Target, a Serratia toxin of the CbtA family from a toxin-antitoxin system (possibly just one domain): MKTTAIELGGLPAPAIYQQLLTFLLDRHYGLTLNDTPYSDPEAVRTQIDTGASIQETINDLVEEHCLVRIDRNLRPWMEHSAYLSAGDILRAYRAIGLSLQKS

Starting nanobody (VHH): QVQLQESGGGLVQAGGSLRLSCAASGSISRIPFMGWYRQAPGKEREFVAAIRSSGRIKYADSVKGRFTISRDNAKNTVYLQMNSLKPEDTAVYYCAVLLFRRGESIYWGQGTQVTVSS

This is the structural model for those sequences.
């Protein structure tokens, strides 16, 4: 199955944005869209309107609700970031069949 | 319960200025998104400007350079300074805020009329 290319800076459809949010929330935090504002397409539209990246949108949730990653092997003596990294975003795109485009 | 109180609309001549404000009150925590949309008669509601709690700002292309958005986090209030107003800016302006909660998360003000005469 071929990877679907999509323009990141021009994500016009809330459904693609929600698909990425769904994957990242489940994979890294064990949450669903219904646990967040973003099951509502209008809330997603505001993020798209403002040019908020998927990373920024989720990291705002992490900060507001003090979310904890579920996908890390934590060592008690080390500080670990709860935020998504750029690498997490890239892996999500690959997992759902999207690719990055220059635009 | 969250309430939005908008003010600052009115009638102004082309080239003039207005300042809109919108105060959010009620049972609210930090507000990640505050912004302005507008709707002219017979048109869909369109984005105007937004400011995030991080300080990041975005403007619609049609208002860049003329409008300035700001917020006062202590008062949960967003402002829109509108300069060099044009008749095309005539619309009802709506304040919008996003809250981090399940279900209904986006809140809209009642709207304030801005009319720009030529």
């Amino acid at each position: 199955m071929k990877t679907t290319a999509i323009e990141l800076g021009g994500l016009p459809a809330p459904a693609i944005y929600q698909q990425l949010l769904t994957f990242l929330l489940d994979r890294h935090y064990g949450l669903t869209l219904n646990d967040t504002p973003y099951s509502d397409p209008e809330a997603v539209r505001t993020q798209i309107d403002t040019g908020a990246s998927i990373q920024e949108t989720i990291n705002d949730l992490v900060e507001e609700h003090c979310l904890v990653r579920i996908d890390r092997n934590l060592r008690p003596w080390m500080e670990h970031s709860a935020y998504l990294s750029a690498g997490d975003i890239l892996r999500a795109y690959r997992a759902i069949g999207l690719s990055l485009q220059k635009s | 319960q969250v309430q939005l109180q908008e003010s600052g609309g009115g009638l102004v001549q082309a080239g003039g200025s207005l300042r809109l404000s919108c105060a959010a009150s009620g049972s609210i925590s930090r507000i990640p998104f505050m912004g302005w949309y507008r709707q002219a008669p017979g048109k869909e509601r369109e984005f105007v400007a937004a400011i995030r709690s991080s300080g990041r700002i975005k403007y619609a292309d049609s208002v860049k350079g003329r409008f300035t958005i700001s917020r006062d986090n202590a008062k949960n209030t967003v402002y829109l300074q509108m300069n060099s107003l044009k008749p095309e800016d005539t619309a009802v302006y709506y304040c919008a805020v996003l809250l981090f909660r399940r279900g209904e998360s986006i809140y809209w003000g009642q709207g304030t009329q801005v009319t720009v005469s030529s």

The site was a largely helical, acidic face of the target. Binder Arg30, Arg52, Arg56 and Arg102 formed salt bridges with target Glu64, Asp60, Glu56 and Asp35, respectively. The binder's framework residues Tyr37 and Phe47 met target Asp49, while its CDR3 stretched from target Pro37 to His65. Numbering runs sequentially along each chain, without an antibody scheme. Nothing was assayed; all structures and effects on binding were predicted by a model.

The first mutant was S29R+L98F+F100S. Binder Ser29 in CDR1 had no stable contact; in CDR3, Leu98 touched target Tyr38 and Ala43, and Phe100 lay against target Pro37, Asp60, Leu61, Glu64 and His65. Judged against the starting design, the mutant conferred diminished predicted binding. It could not be placed reliably on the target. Losing the broad phenyl contact may have mattered, but the changes were not separated.

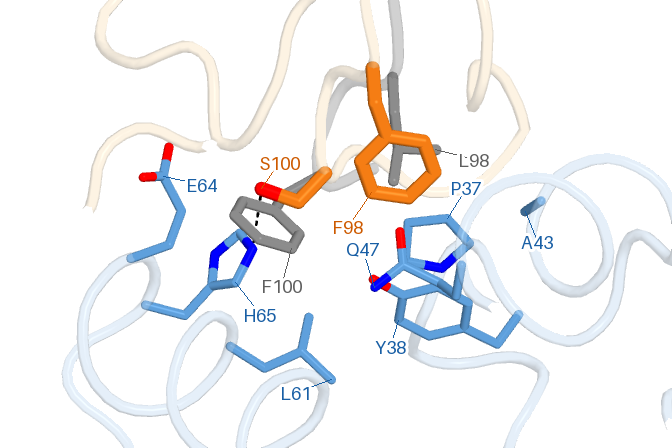
F100S and L98F near target Tyr38, Ala43, Leu61 and Glu64, with old side chains gray, new ones orange and target residues blue. The close-ups each come from a single predicted structure, whose polar contacts are dashed; the text goes by what most predictions agree on, which may be fewer bonds.

F33D+R102P+E104K came next. In CDR1, Phe33 rested on target Thr46 and Thr50; in CDR3, Arg102 paired with target Asp35, and Glu104 had no lasting partner. The combination appeared to improve modelled binding and became the running best. Asp33 hydrogen-bonded to target Gln47, Pro102 still touched Asp35 without the salt bridge, and Lys104 remained free. The new hydrogen bond or a stiffer CDR3 could have helped, though no single change can be credited.

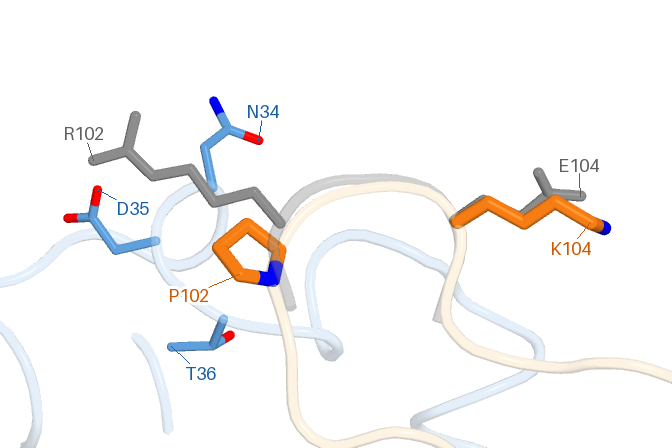
R102P and E104K with target Asn34, Asp35 and Thr36.

R56P replaced a CDR2 arginine that hydrogen-bonded to the backbone of target Thr50 and formed a salt bridge with target Glu56. This mutant was predicted to bind far more loosely. No dependable pose emerged. Proline can supply neither interaction and may also have strained the loop.

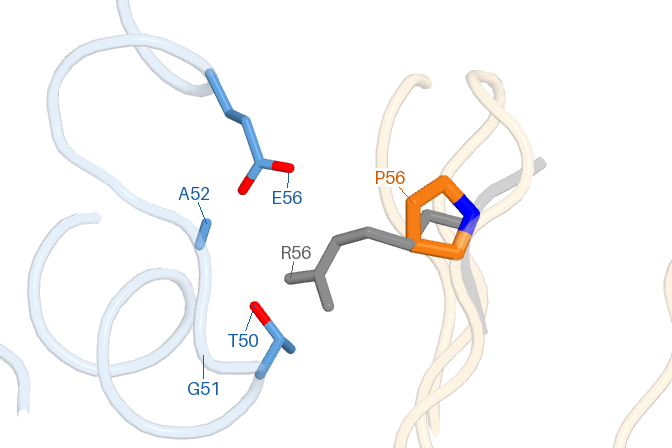
R56P beside target Thr50, Gly51, Ala52 and Glu56.

L98Y altered the CDR3 leucine that sat against target Ala43. Compared with the running best, it conferred greatly diminished binding in the model. The binder's placement became uncertain, perhaps because a rigid phenol ring was too large for the space beside that target helix.

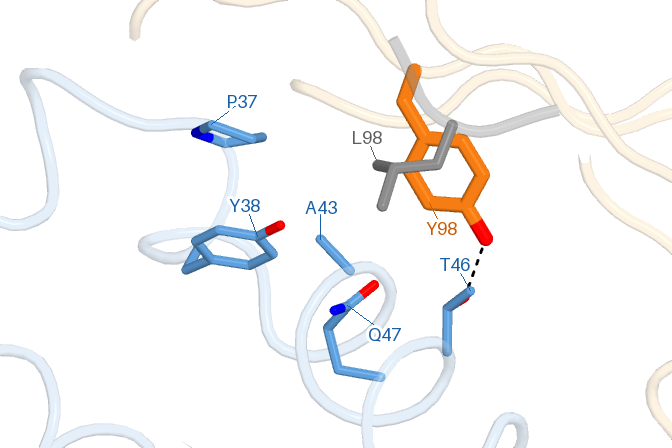
L98Y among target Tyr38, Ala43, Thr46 and Gln47.

R56I returned to the arginine linking target Thr50 and Glu56. It appeared to impair predicted binding, with no trustworthy pose. Isoleucine lacks proline's backbone constraint, so the missing charge and hydrogen-bond donors were the likelier common cause.

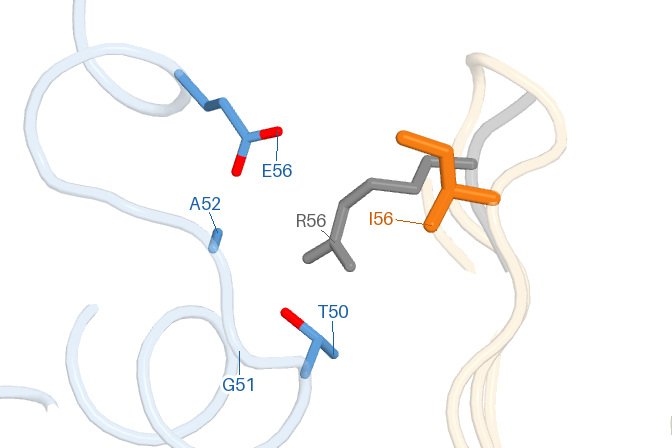
R56I near target Thr50 and Glu56.

R56K+K58R+L98Y changed that same arginine, the CDR2 lysine resting on target Thr50, and the leucine at target Ala43. This mutant was expected to bind much more loosely, and its position was unresolved. L98Y had been very damaging alone, so the result said little about exchanging lysine and arginine.

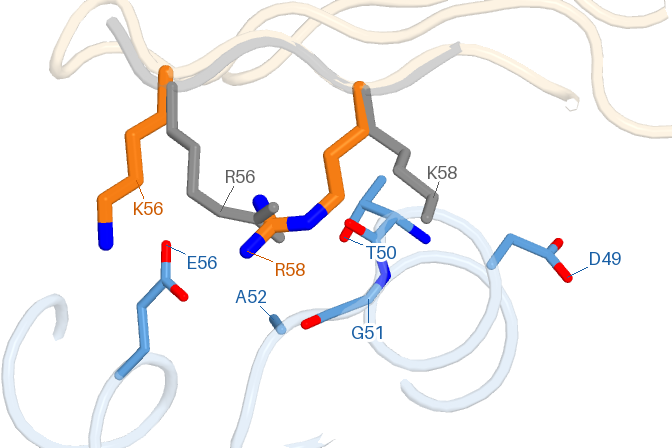
K58R and R56K, overlaid on the earlier design's pose, with target Asp49, Thr50 and Glu56.

P32N replaced a CDR1 proline that had no regular contact with the target. Judged against the running best, it conferred greatly improved predicted binding and was carried forward. Asn32 hydrogen-bonded to target Asp60. CDR3 gained contacts too: Phe100 with target Asp60, Ile106 with target Ala43, and a hydrogen bond from Ser105 to the target's Pro37 backbone. An amide donor suits a carboxylate, and removing the proline may have let the neighbouring loops settle more closely.

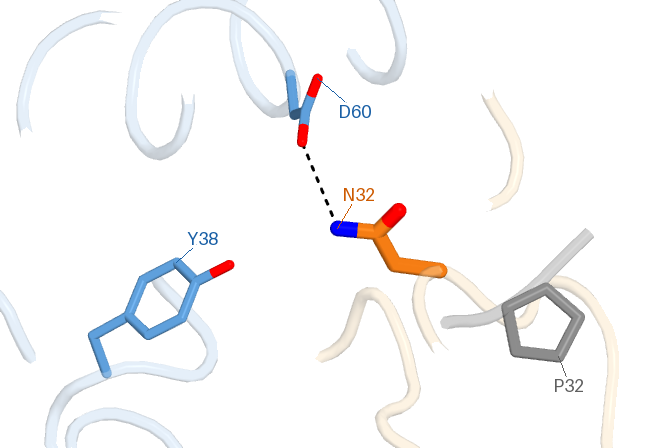
P32N with target Tyr38 and Asp60.

R56V+K58Y+I106H changed the arginine at target Thr50 and Glu56, the lysine at Thr50, and a CDR3 isoleucine touching target Glu42, Ala43 and Thr46. It appeared to impair modelled binding severely. The model found no convincing arrangement. Another loss of Arg56 fitted the earlier results, although either accompanying change could have contributed.

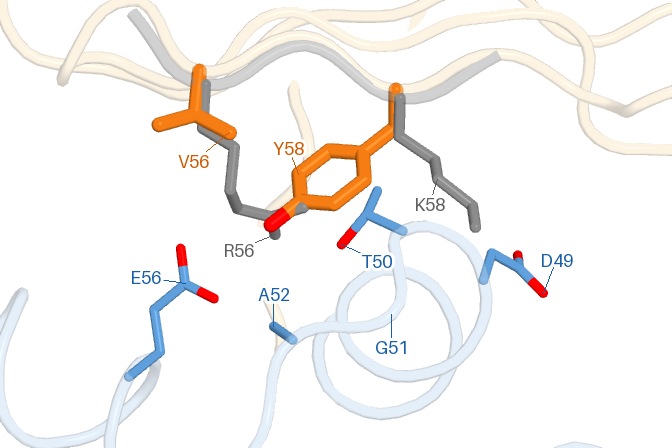
K58Y and R56V, superimposed on the earlier design's pose, near target Asp49, Thr50 and Glu56.

R30K exchanged the CDR1 arginine that lay against target Glu64 and formed a salt bridge with it. This mutant was predicted to bind about as tightly as the running best and was not kept. Lys30 preserved both interactions, while binder Ile106 lost touch with target Ala43. A long, positive side chain of either kind seemed sufficient.

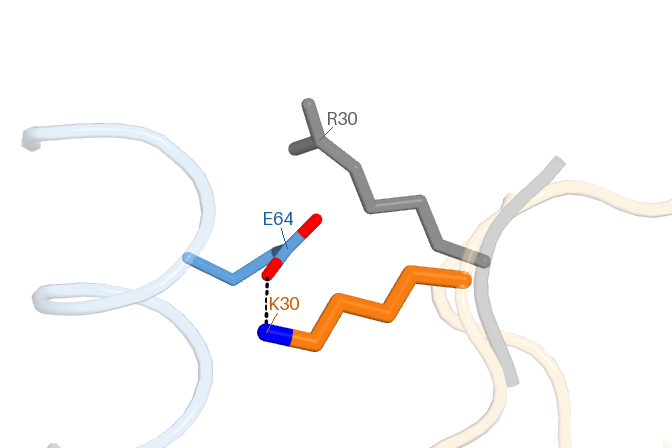
R30K beside target Glu64.

R30T+P102I+G103D altered that arginine, the CDR3 proline touching target Asp35 and Thr36, and a glycine that only skirted target Asn34, Thr36, Pro37, Ser39 and Asp40. Relative to the running best, it conferred sharply diminished computed binding. No reliable complex was obtained. Removing the partner of Glu64, reshaping CDR3 and adding negative charge near Asp40 were all plausible causes.

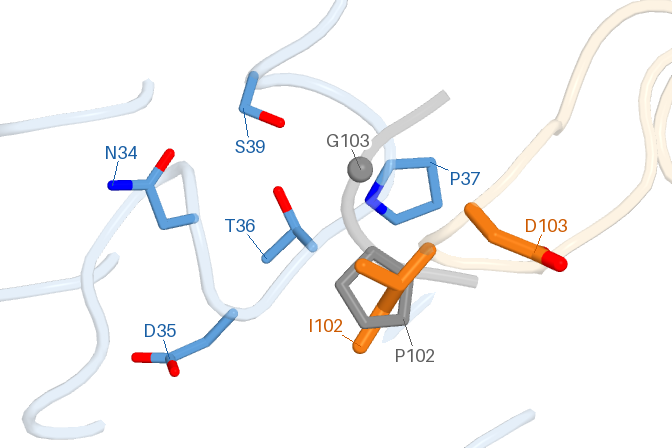
P102I and G103D alongside target Asn34, Asp35, Thr36, Pro37 and Ser39.

S105R replaced the CDR3 serine that nestled against target Pro37 and hydrogen-bonded to its backbone, while its own backbone bonded to target Asp40. The change appeared to impair predicted binding badly, leaving the pose in doubt. Despite the acidic surroundings, arginine probably did not fit where a small hydroxyl had approached the target's main chain.

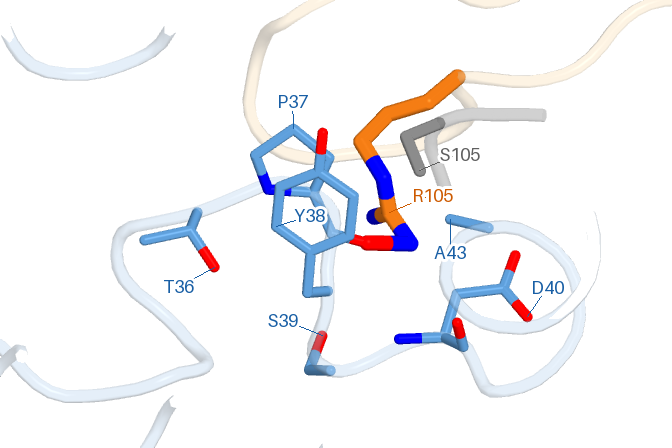
S105R near target Pro37, Tyr38, Ser39 and Asp40.

R52H+R101Y+G103R spanned CDR2 and CDR3. Arg52 hydrogen-bonded to target Gln47 and Thr50 and formed salt bridges with target Glu56 and Asp60; Arg101 and Gly103 only grazed the target around Thr36 and Pro37. This mutant was modelled as binding far more loosely and could not be positioned with confidence. A shorter, mostly neutral histidine would be unlikely to sustain the Arg52 network, but that change was not tested alone.

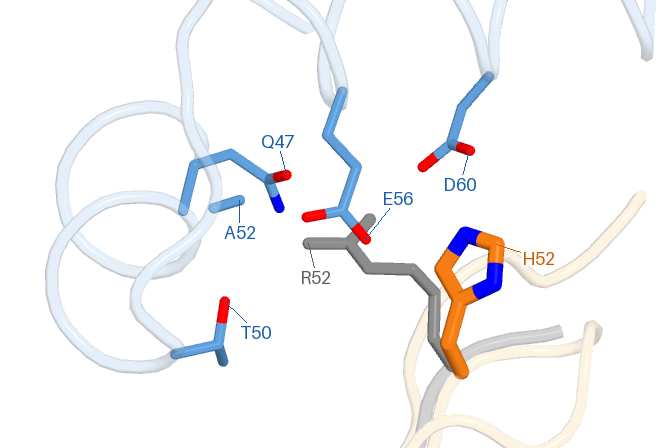
R52H, laid over the earlier design's pose, with target Gln47, Thr50, Glu56 and Asp60.

F100H changed the CDR3 ring then covering target Asp60, Leu61 and Glu64. Judged against the running best, it conferred diminished predicted binding. His100 still touched Asp60, hydrogen-bonded to target Tyr38 and used its backbone to bond to target His65. However, it no longer covered Leu61 or Glu64, binder Leu98 lost target Tyr38, and Ser105 lost its bond to the Pro37 backbone. The new polar contacts apparently did not repay the lost nonpolar packing.

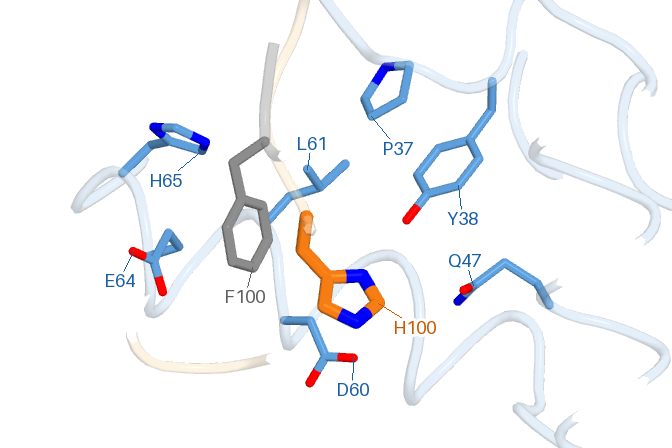
F100H among target Tyr38, Asp60, Leu61, Glu64 and His65.

L99F enlarged a CDR3 residue that merely brushed target Pro37. It appeared to have essentially no effect on modelled binding and was set aside. Phe99 stayed just as peripheral, and binder Ile106 lost contact with target Ala43. The extra bulk presumably found little target surface to cover.

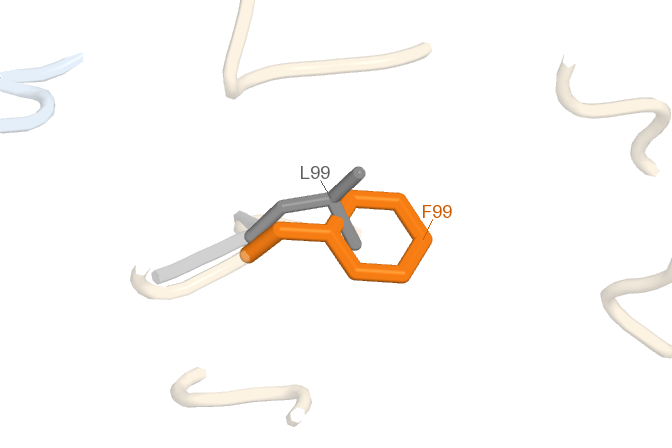
L99F, with no target residue near enough to be drawn.

I106V shortened the CDR3 side chain lying against target Glu42, Ala43 and Thr46. This mutant was predicted to bind more tightly and became the running best. Val106 kept those contacts and added a hydrogen bond from its backbone to target Asp40, although binder Arg45 lost a salt bridge with Glu42. The smaller side chain may have let the main chain move closer.

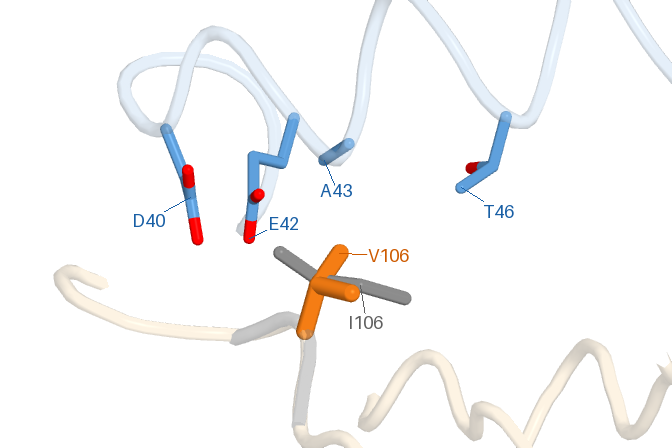
I106V with target Asp40, Glu42, Ala43 and Thr46.

S105D revisited the serine bonded to target Pro37 and Asp40. Against the running best, it conferred greatly diminished predicted binding, and no credible pose was found. A carboxylate cannot donate the hydroxyl's hydrogen bond and may have been repelled by Asp40. With both charges disfavored, this position seemed to need a small, neutral donor.

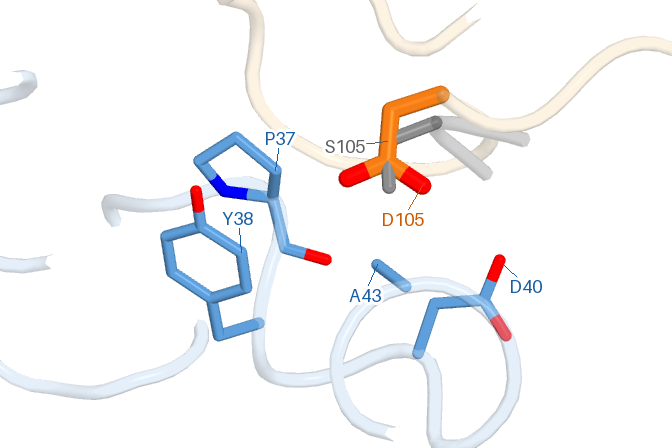
S105D beside target Pro37, Tyr38, Asp40 and Ala43.

The best design overall was P32N+F33D+R102P+E104K+I106V, which had a confidently modelled interface and was predicted to bind far better than the start: QVQLQESGGGLVQAGGSLRLSCAASGSISRINDMGWYRQAPGKEREFVAAIRSSGRIKYADSVKGRFTISRDNAKNTVYLQMNSLKPEDTAVYYCAVLLFRPGKSVYWGQGTQVTVSS

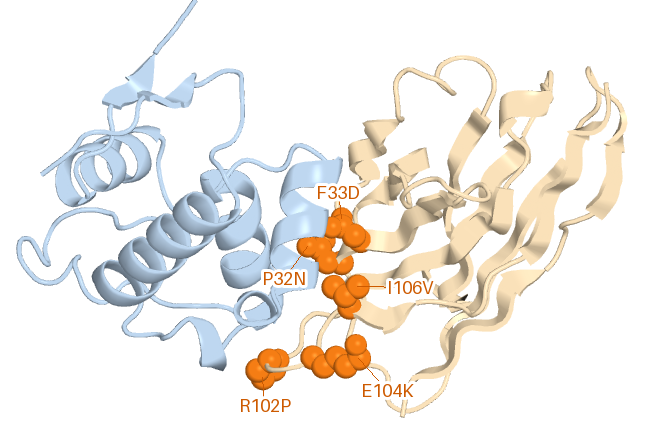
The whole final complex, with the target pale blue, the binder pale orange and side chains that differ from the start as orange spheres.

The predictions favored a binder that met the target's acids with well-placed positive charges and hydrogen-bond donors: arginine or lysine at 30 for Glu64, Arg56 for Glu56 and the Thr50 backbone, and Asn32 for Asp60. Binder Arg52, changed only in combination, linked target Gln47, Thr50, Glu56 and Asp60. Binder Tyr37, Phe47 and Lys58 covered target Asp49 and Thr50, and Trp108 bonded to target Glu42, but none was varied alone. Asp33, Pro102 and Lys104 were supported only as a set.

In CDR3, the model preferred a close fit: Leu98 at target Tyr38 and Ala43, the nonpolar ring of Phe100 over target Leu61, Ser105 at the target's Pro37 backbone, and a compact Val106 at target Glu42, Ala43 and Thr46. It argued against nonpolar replacements for Arg56, aromatic bulk at 98, polar residues at 100, and either charge at 105.